How does a binder grip a surface that is strongly acidic in one place and oily just beside it? This site, on an unannotated protein from an Actinomycetes bacterium, combines a helix bearing both carboxylates and hydrophobic side chains with a short loop and a strand. Burying its polar groups costs them their water, so they need replacement partners.

Target: MLEKHYAPNCQVELVDSSQQALQRFDEISDQGLTAEIIDFQDDLEMYAKQLYARLRQADERKIHTVLAVMPSKGGLGDAIRDRLIKAAASN

Starting nanobody: QVQLVESGGGVVQPGRSLRLSCAASGSTSFIRVMGWYRQAPGKQRELVASIRVDTGKTNYADSVKGRFTISRDNSKNTMYLQMNSLKPEDTAVYYCYANLLFPLPGGSYLGEVYWGQGTQVTVSS

In silico complex, binder last:
């Protein structure tokens, strides 16, 4: 069976830094829209364990935009960044 | 963490007024935005009004502009929505929300949204 989500109410937007996340948070908030920030910094284990659960929870809570901060490039960070890109595209 | 409790909903005739309240408790100093969304049966939740805590900038849905006024009291713990000239299309569950922004070690931020439980507003003859 196909699962129906409230995808139009939850967008995943990728940002490269905490500063970009803050800037986008302010812009989205100025429009009266809701925004959450996911930033595990370089805790790559947390990204691997928690990312999809956090995205699903935000969608269930009808958050308009989730700002996901990508970890630094290199090593496992590249794999996590690829995962984030795929998660954002599937919304 | 914050808790939000709405009050002031009810059943009124078209053309009348209601005032909704949203009392916030907990980590209220981290609130950056407060506001109201509403959801009518079979429809998506939609913005009604919002206010930036830091700047006082307000936003209103076009359908309520000129009729509804969002405000906060001086204590910064309670937000209000004055709803004048109510119409049947304003019938909905009204949800208070707060968008918090926590600074974290290392210069990052945690942004979180909290919703109230909703209060019913029904406008009918």
């Amino acid at each position: 069976m196909l699962e129906k989500h409230y995808a139009p109410n939850c967008q995943v937007e990728l940002v490269d830094s905490s500063q970009q996340a803050l800037q986008r948070f302010d812009e989205i908030s100025d429009q009266g829209l809701t925004a959450e920030i996911i930033d595990f910094q370089d805790d790559l284990e947390m990204y691997a364990k928690q990312l999809y659960a956090r995205l699903r929870q935000a969608d269930e809570r009808k958050i308009h935009t989730v700002l996901a901060v990508m970890p630094s490039k290199g090593g496992l960070g590249d794999a996590i960044r690829d995962r984030l890109i795929k998660a954002a595209a599937s919304n | 963490q914050v808790q939000l409790v709405e009050s002031g909903g009810g059943v009124v005739q078209p053309g009348r007024s209601l005032r909704l309240s949203c009392a916030a408790s907990g980590s209220t100093s981290f609130i950056r935005v407060m506001g109201w969304y509403r959801q009518a049966p079979g429809k998506q939740r939609e913005l009604v009004a919002s206010i930036r805590v830091d700047t006082g900038k307000t936003n209103y849905a076009d359908s309520v502009k000129g009729r509804f006024t969002i405000s906060r009291d001086n204590s910064k713990n309670t937000m209000y929505l004055q709803m004048n000239s109510l119409k049947p299309e304003d019938t909905a569950v009204y949800y208070c929300y707060a968008n918090l922004l926590f600074p974290l070690p290392g210069g990052s931020y945690l942004g979180e949204v909290y919703w109230g439980q909703g209060t019913q507003v029904t406008v009918s003859s």

Numbering is sequential along each chain, rather than following an antibody scheme. All structures were computed, and each edit's effect was inferred from a model's assessment of the interface, not measured. Each step edited the reference, meaning the best design so far, and was compared with it.

## Step 1: Two aromatics in CDR3

N99F and V113Y came together. Binder Asn99 had touched target Phe25 and hydrogen-bonded to the Ala35 backbone, while binder Val113 lay against target Thr34, Glu36 and Ile63. The variant was predicted to be a much weaker binder. The model could not place it confidently. Either ring may have been too bulky, but the pairing hid which.

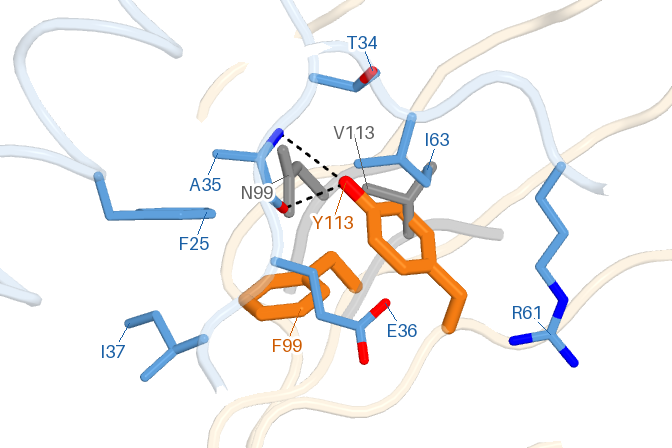
N99F and V113Y near target Phe25, Thr34 and Glu36, with old side chains gray, new ones orange and target residues blue. Each close-up shows one of several predicted models, with close polar atoms joined by dashes; the description keeps to bonds found in a majority of the models.

## Step 2: Tyrosine at 52

R52Y replaced a CDR2 arginine that formed salt bridges with target Asp26 and Asp30. Per the model, binding moved sharply downward. The tyrosine hydrogen-bonded to both residues, and binder Lys57 picked up a salt bridge to Asp30. Apparently neither made up for a positive charge placed between two carboxylates.

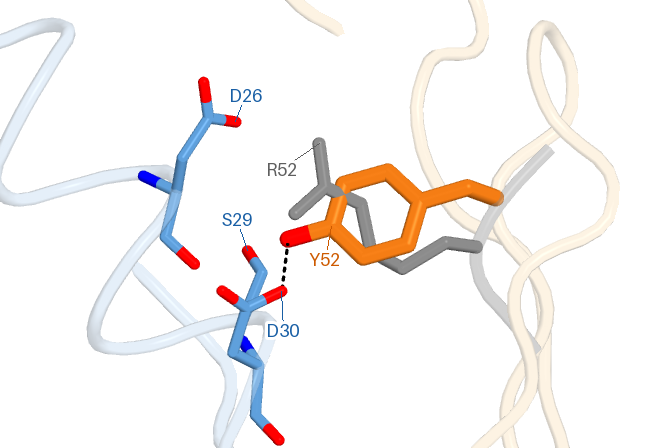
R52Y beside target Asp26, Ser29 and Asp30.

## Step 3: Threonine at 97

Y97T shortened a CDR3 residue that rested on target Thr34. Predicted binding dropped. The threonine made no lasting contact, and the binder's framework residues Tyr37 and Leu47 lost contacts with the target loop around Gly32. The large ring probably helped seat that loop.

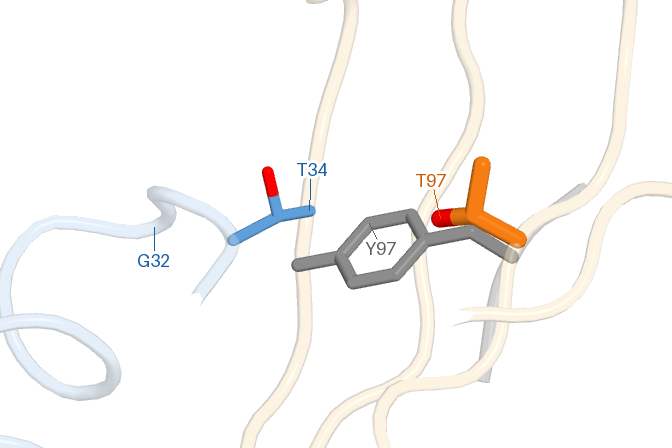
Y97T with target Gly32 and Thr34.

## Step 4: Serine at 54, isoleucine at 101

D54S changed a CDR2 residue with no stable target contact, and L101I changed a CDR3 residue touching target Phe25. The model marked this as probably a better binder, and it became the reference. Ile101 reached both Leu22 and Phe25 on the target, while Ser54 remained out of contact. Better hydrophobic fit or less negative charge near an acidic surface could explain the gain.

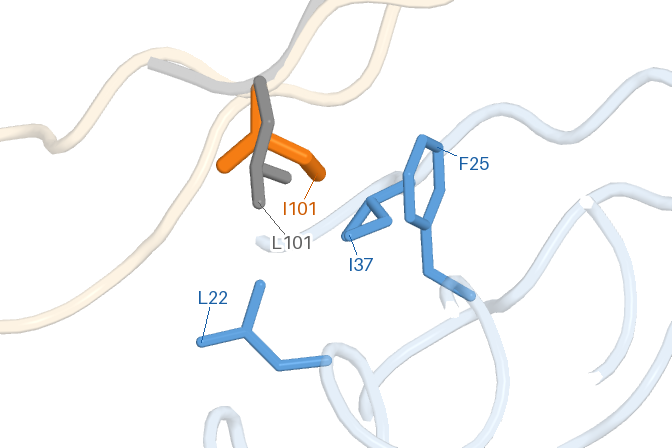
L101I with target Leu22, Phe25 and Ile37.

## Step 5: Tryptophan at 59, alanine at 111

N59W and G111A altered binder Asn59, which hydrogen-bonded to the backbone of target Gln31, and binder Gly111, which paired backbone to backbone with target Ile37. The pair was predicted to be detrimental to binding. Trp59 kept its hydrogen bond, but Ala111 traded its own for packing against target Phe25, Glu36 and Ile37. The added methyl may have disturbed the strand pairing, though the tryptophan could also have been responsible.

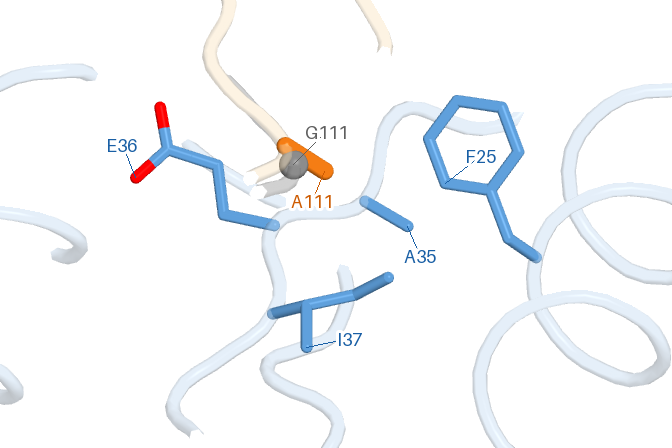
G111A among target Phe25, Ala35, Glu36 and Ile37.

## Step 6: Isoleucine at 33

V33I added one carbon to a CDR1 residue sitting against target Ser29. The variant's predicted affinity decreased. Isoleucine touched the same serine, so the contacts did not explain the loss.

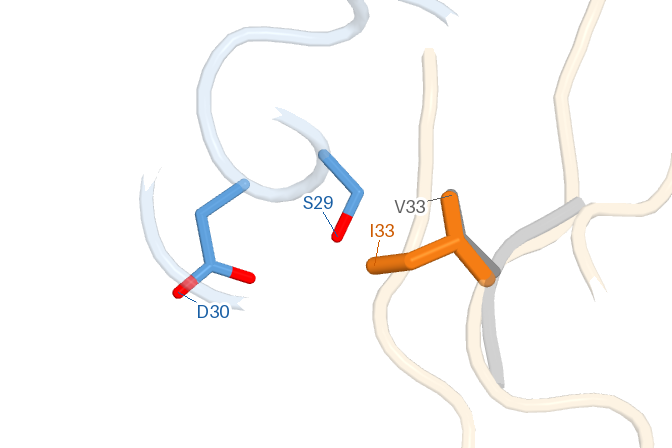
V33I beside target Ser29 and Asp30.

## Step 7: Leucine at 109, proline at 110

Y109L and L110P changed neighbors in CDR3. Tyr109 had leaned on target Ser18 and Leu22, while Leu110 only grazed target Ile37 and Arg54. The variant was modelled as a weaker binder. Leu109 kept both partners and added a backbone hydrogen bond to target Asp39, and Pro110 made little contact. Farther away, binder Arg52 lost hydrogen bonds to target Asp26 and Ser29. Proline's rigidity may have reshaped the loop, but its effect was not isolated.

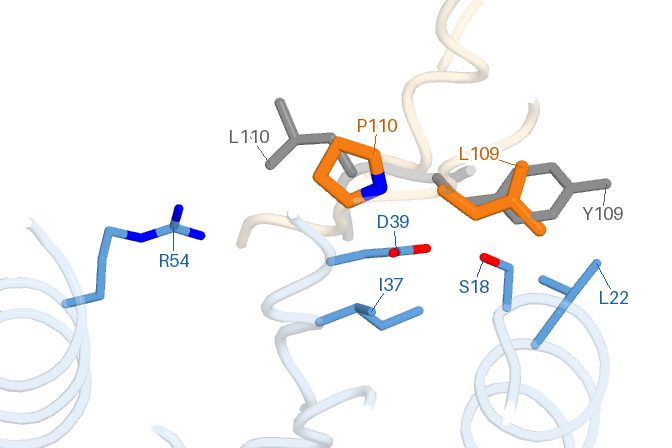
Y109L and L110P near target Ser18, Leu22, Ile37 and Asp39.

## Step 8: Glutamine at 113

V113Q put an amide where the binder's valine had touched target Thr34, Glu36 and Ile63. Modelled binding moved upward, and this variant became the reference. Gln113 kept the Thr34 contact and hydrogen-bonded to the backbone of target Gly32, something valine's side chain cannot do. The pose also shifted, bringing binder Tyr37 and Leu47 onto target Gln31, so the benefit may have come from the new seating as well as the new bond.

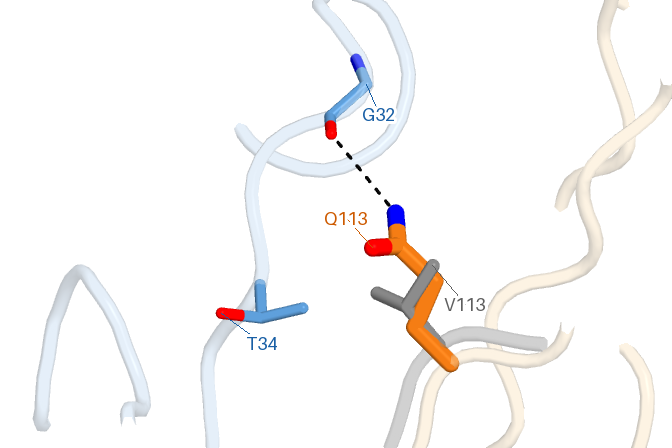
V113Q with target Gly32 and Thr34, the old binder overlaid on the new pose.

## Step 9: Tyrosine at 107, aspartate at 111

G107Y and G111D replaced two CDR3 glycines. Gly107 had skimmed target Ile37, Asp39 and Gln41, and the Gly111 backbone now hydrogen-bonded to target Glu36. Predicted binding fell steeply. Tyr107 contacted target Asp39 and Gln41, and Asp111 met Phe25, Thr34 and Ala35, but binder Tyr97 lost two hydrogen bonds. A carboxylate pressed against Phe25 was plausibly costly, although the tyrosine may have contributed.

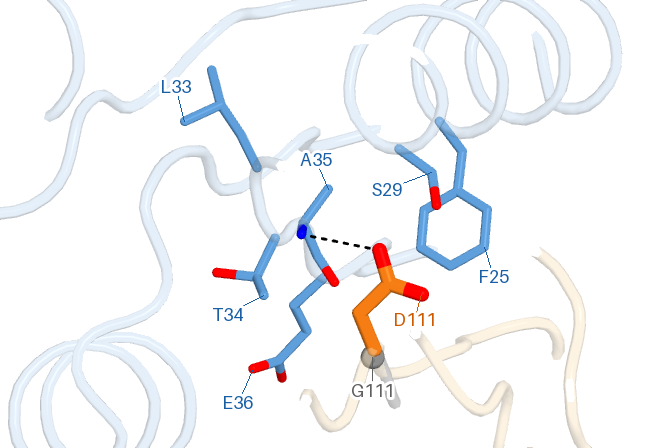
G111D near target Phe25, Thr34, Ala35 and Glu36.

## Step 10: Tryptophan at 52, serine at 107

R52W and G107S changed the arginine salt-bridged to target Asp30 and the glycine that brushed target Asp39. The model rated this as probably a far worse binder. No reliable pose emerged. Losing the charge at 52 would fit step 2, though the serine's share was unknown.

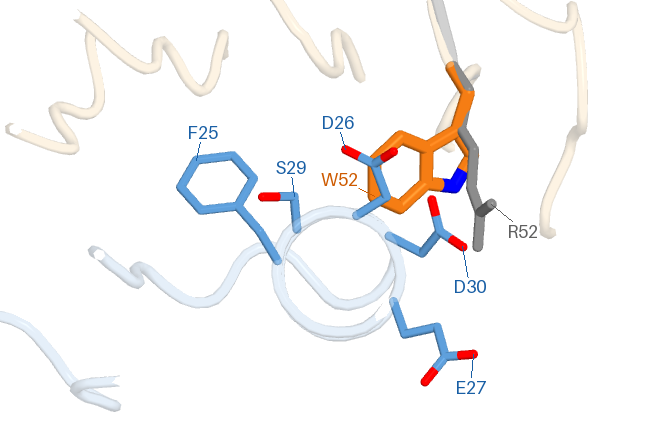
R52W near target Asp26, Ser29 and Asp30, the variant overlaid on the earlier pose.

## Step 11: Tyrosine at 99, glutamine at 108

N99Y and S108Q replaced two small polar residues. In the shifted pose, binder Asn99 hydrogen-bonded to target Ser29 and the Leu33 backbone, and binder Ser108 to target Asp39 and Arg54. The edits were predicted to be highly detrimental. The nanobody docked differently, with Tyr99 on target Phe25 and Glu36 and Gln108 reaching target Asp42. The larger side chains perhaps did not fit the earlier arrangement.

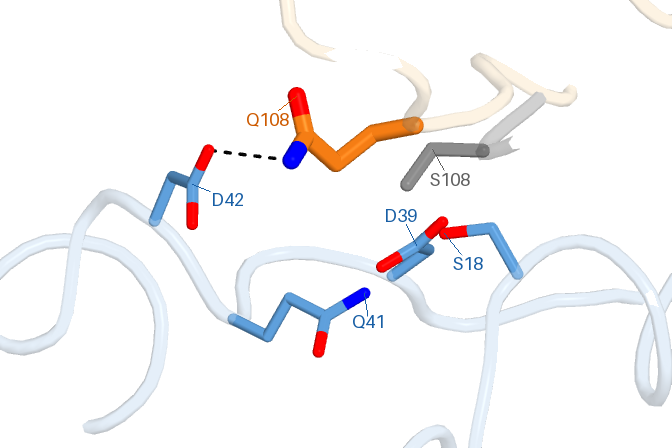
S108Q near target Asp39, Gln41 and Asp42, the old binder overlaid on the new pose.

## Step 12: Tyrosine at 105, histidine at 109

P105Y changed a CDR3 proline with no persistent contact, and Y109H changed a tyrosine that touched target Leu22 and paired with the Ile37 backbone. Predicted affinity increased, making this the reference. Tyr105 lay against target Phe40, Asp43 and Met46 and hydrogen-bonded to Asp43, a natural setting for a ring tipped with a hydroxyl. His109 gave up Leu22 but kept Ile37, and binder Gly107 gained a backbone bond to target Asp39. The new patch was a likely source of the gain, though histidine may have helped.

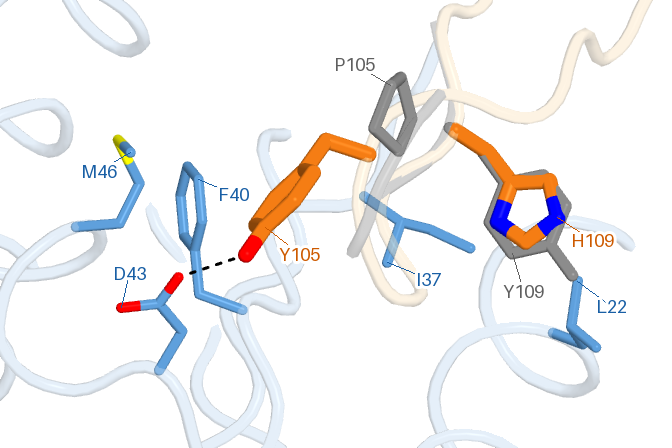
P105Y and Y109H with target Leu22, Ile37, Phe40, Asp43 and Met46.

## Step 13: Tyrosine at 99, proline at 107

N99Y and G107P altered the asparagine bonded to target Ser29 and Leu33 and the glycine paired with target Asp39. The variant was predicted to bind far more weakly. The model found no convincing placement. Either edit was a plausible cause, since tyrosine is much larger than asparagine and proline has no backbone NH to donate.

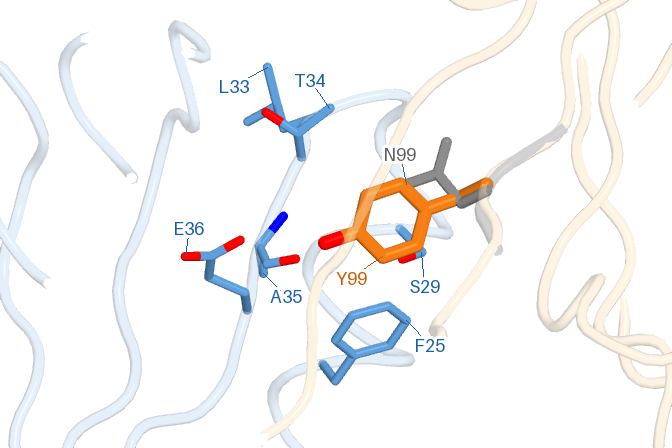
N99Y near target Phe25, Ser29 and Leu33, the variant overlaid on the earlier pose.

## Step 14: Phenylalanine at 100, glycine at 105

L100F enlarged a binder residue that hardly reached target Phe25, while Y105G removed the ring lying on target Phe40, Asp43 and Met46. Computed binding moved downward. Phe100 remained peripheral, Gly105 lost the patch, and binder Gly107 and Ser108 lost their backbone pairing with target Asp39. This suggested that Tyr105 anchored that stretch of CDR3, although the edits were not separated.

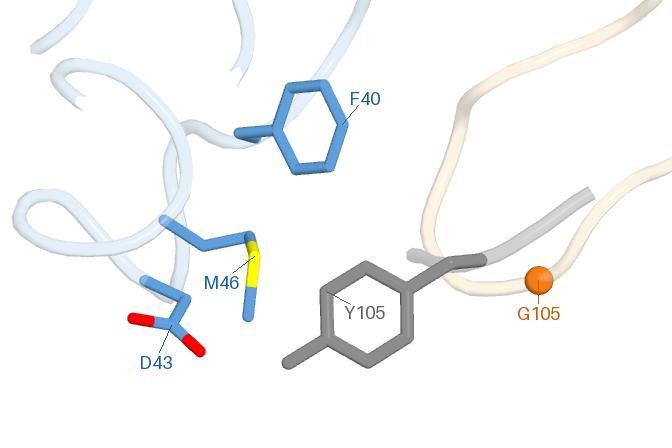
Y105G with target Phe40, Asp43 and Met46.

## Step 15: Glutamate at 32

R32E reversed the charge of a CDR1 arginine that lay on target Phe25 and formed a salt bridge with Asp26. Predicted binding dropped sharply. The complex could not be modelled with confidence, probably because an attraction to the acidic helix had become a repulsion.

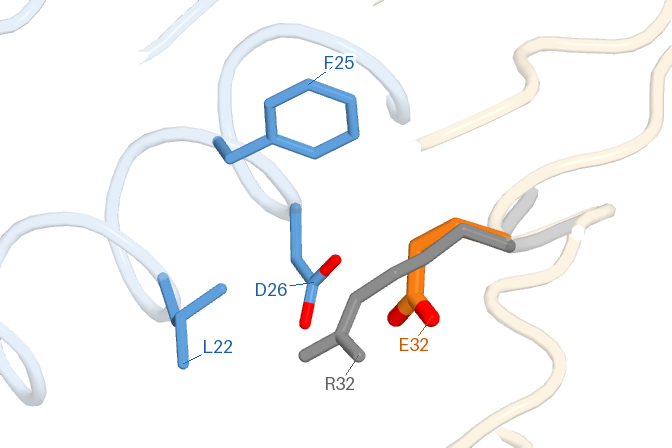
R32E near target Leu22, Phe25 and Asp26, the variant overlaid on the earlier pose.

## Step 16: Methionine at 59, glutamine at 99

N59M and N99Q replaced two binder asparagines, the first bonded to the backbone of target Asp30 and the second to target Ser29 and Leu33. The model judged this probably a much worse binder. Met59 only packed against target Asp30 and Gln31, and Gln99 against Phe25, so both positions lost their hydrogen bonds. Glutamine kept the amide, but its extra carbon apparently put it out of register.

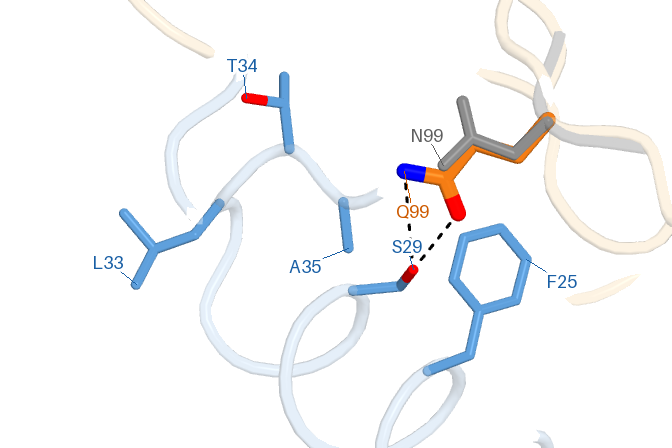
N99Q near target Phe25, Ser29 and Leu33, the old binder overlaid on the new pose.

## Step 17: Arginine at 99, glycine at 109

N99R and H109G changed the asparagine bonded to target Ser29 and Leu33 and the histidine resting on target Ile37. The pair was predicted to be very detrimental to binding. Arg99 touched target Phe25 and Ser29 without hydrogen-bonding, and Gly109 kept its backbone bond to Ile37 but lost the packing. Either loss could have mattered.

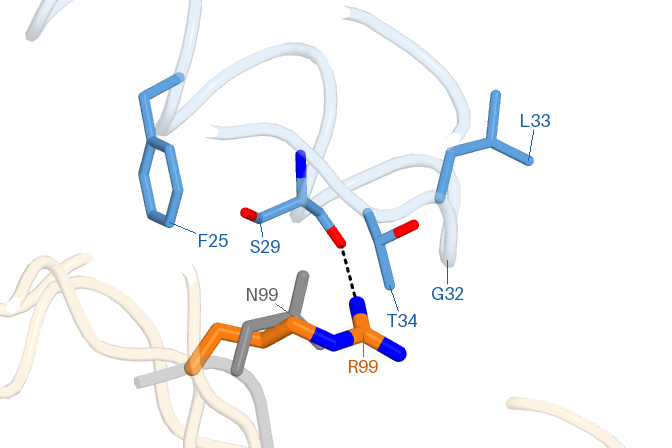
N99R near target Phe25, Ser29, Gly32 and Leu33.

## What this target wants

The best design came from step 12 and carried D54S, L101I, P105Y, Y109H and V113Q. It had a confidently modelled interface and was predicted to bind far better than the starting nanobody.

Final nanobody: QVQLVESGGGVVQPGRSLRLSCAASGSTSFIRVMGWYRQAPGKQRELVASIRVSTGKTNYADSVKGRFTISRDNSKNTMYLQMNSLKPEDTAVYYCYANLIFPLYGGSHLGEQYWGQGTQVTVSS

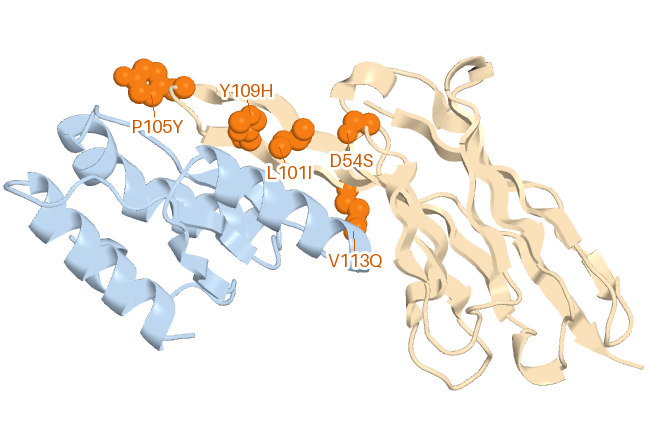
The final complex, with the target pale blue, the binder pale orange and side chains differing from the start as orange spheres.

Against the target's acidic helix, the predictions favor arginines at binder positions 32 and 52, facing Asp26 and Asp30, with Ile101 covering target Phe25. Around the target loop they favor Tyr97, Asn99 and Gln113, whose polar groups meet Ser29 and the backbone of Gly32 and Leu33. Along the target strand they favor backbone hydrogen bonds from binder residues 107, 108, 109 and 111, with Tyr105 extending onto target Phe40, Asp43 and Met46.

They argue against an acid at binder position 32, an aromatic at 52, enlarging Val33 and shrinking Tyr97. Larger residues at 99 and replacements for Asn59, Gly107 or Gly111 also always fared worse, though each came with a second edit, which makes those warnings less certain.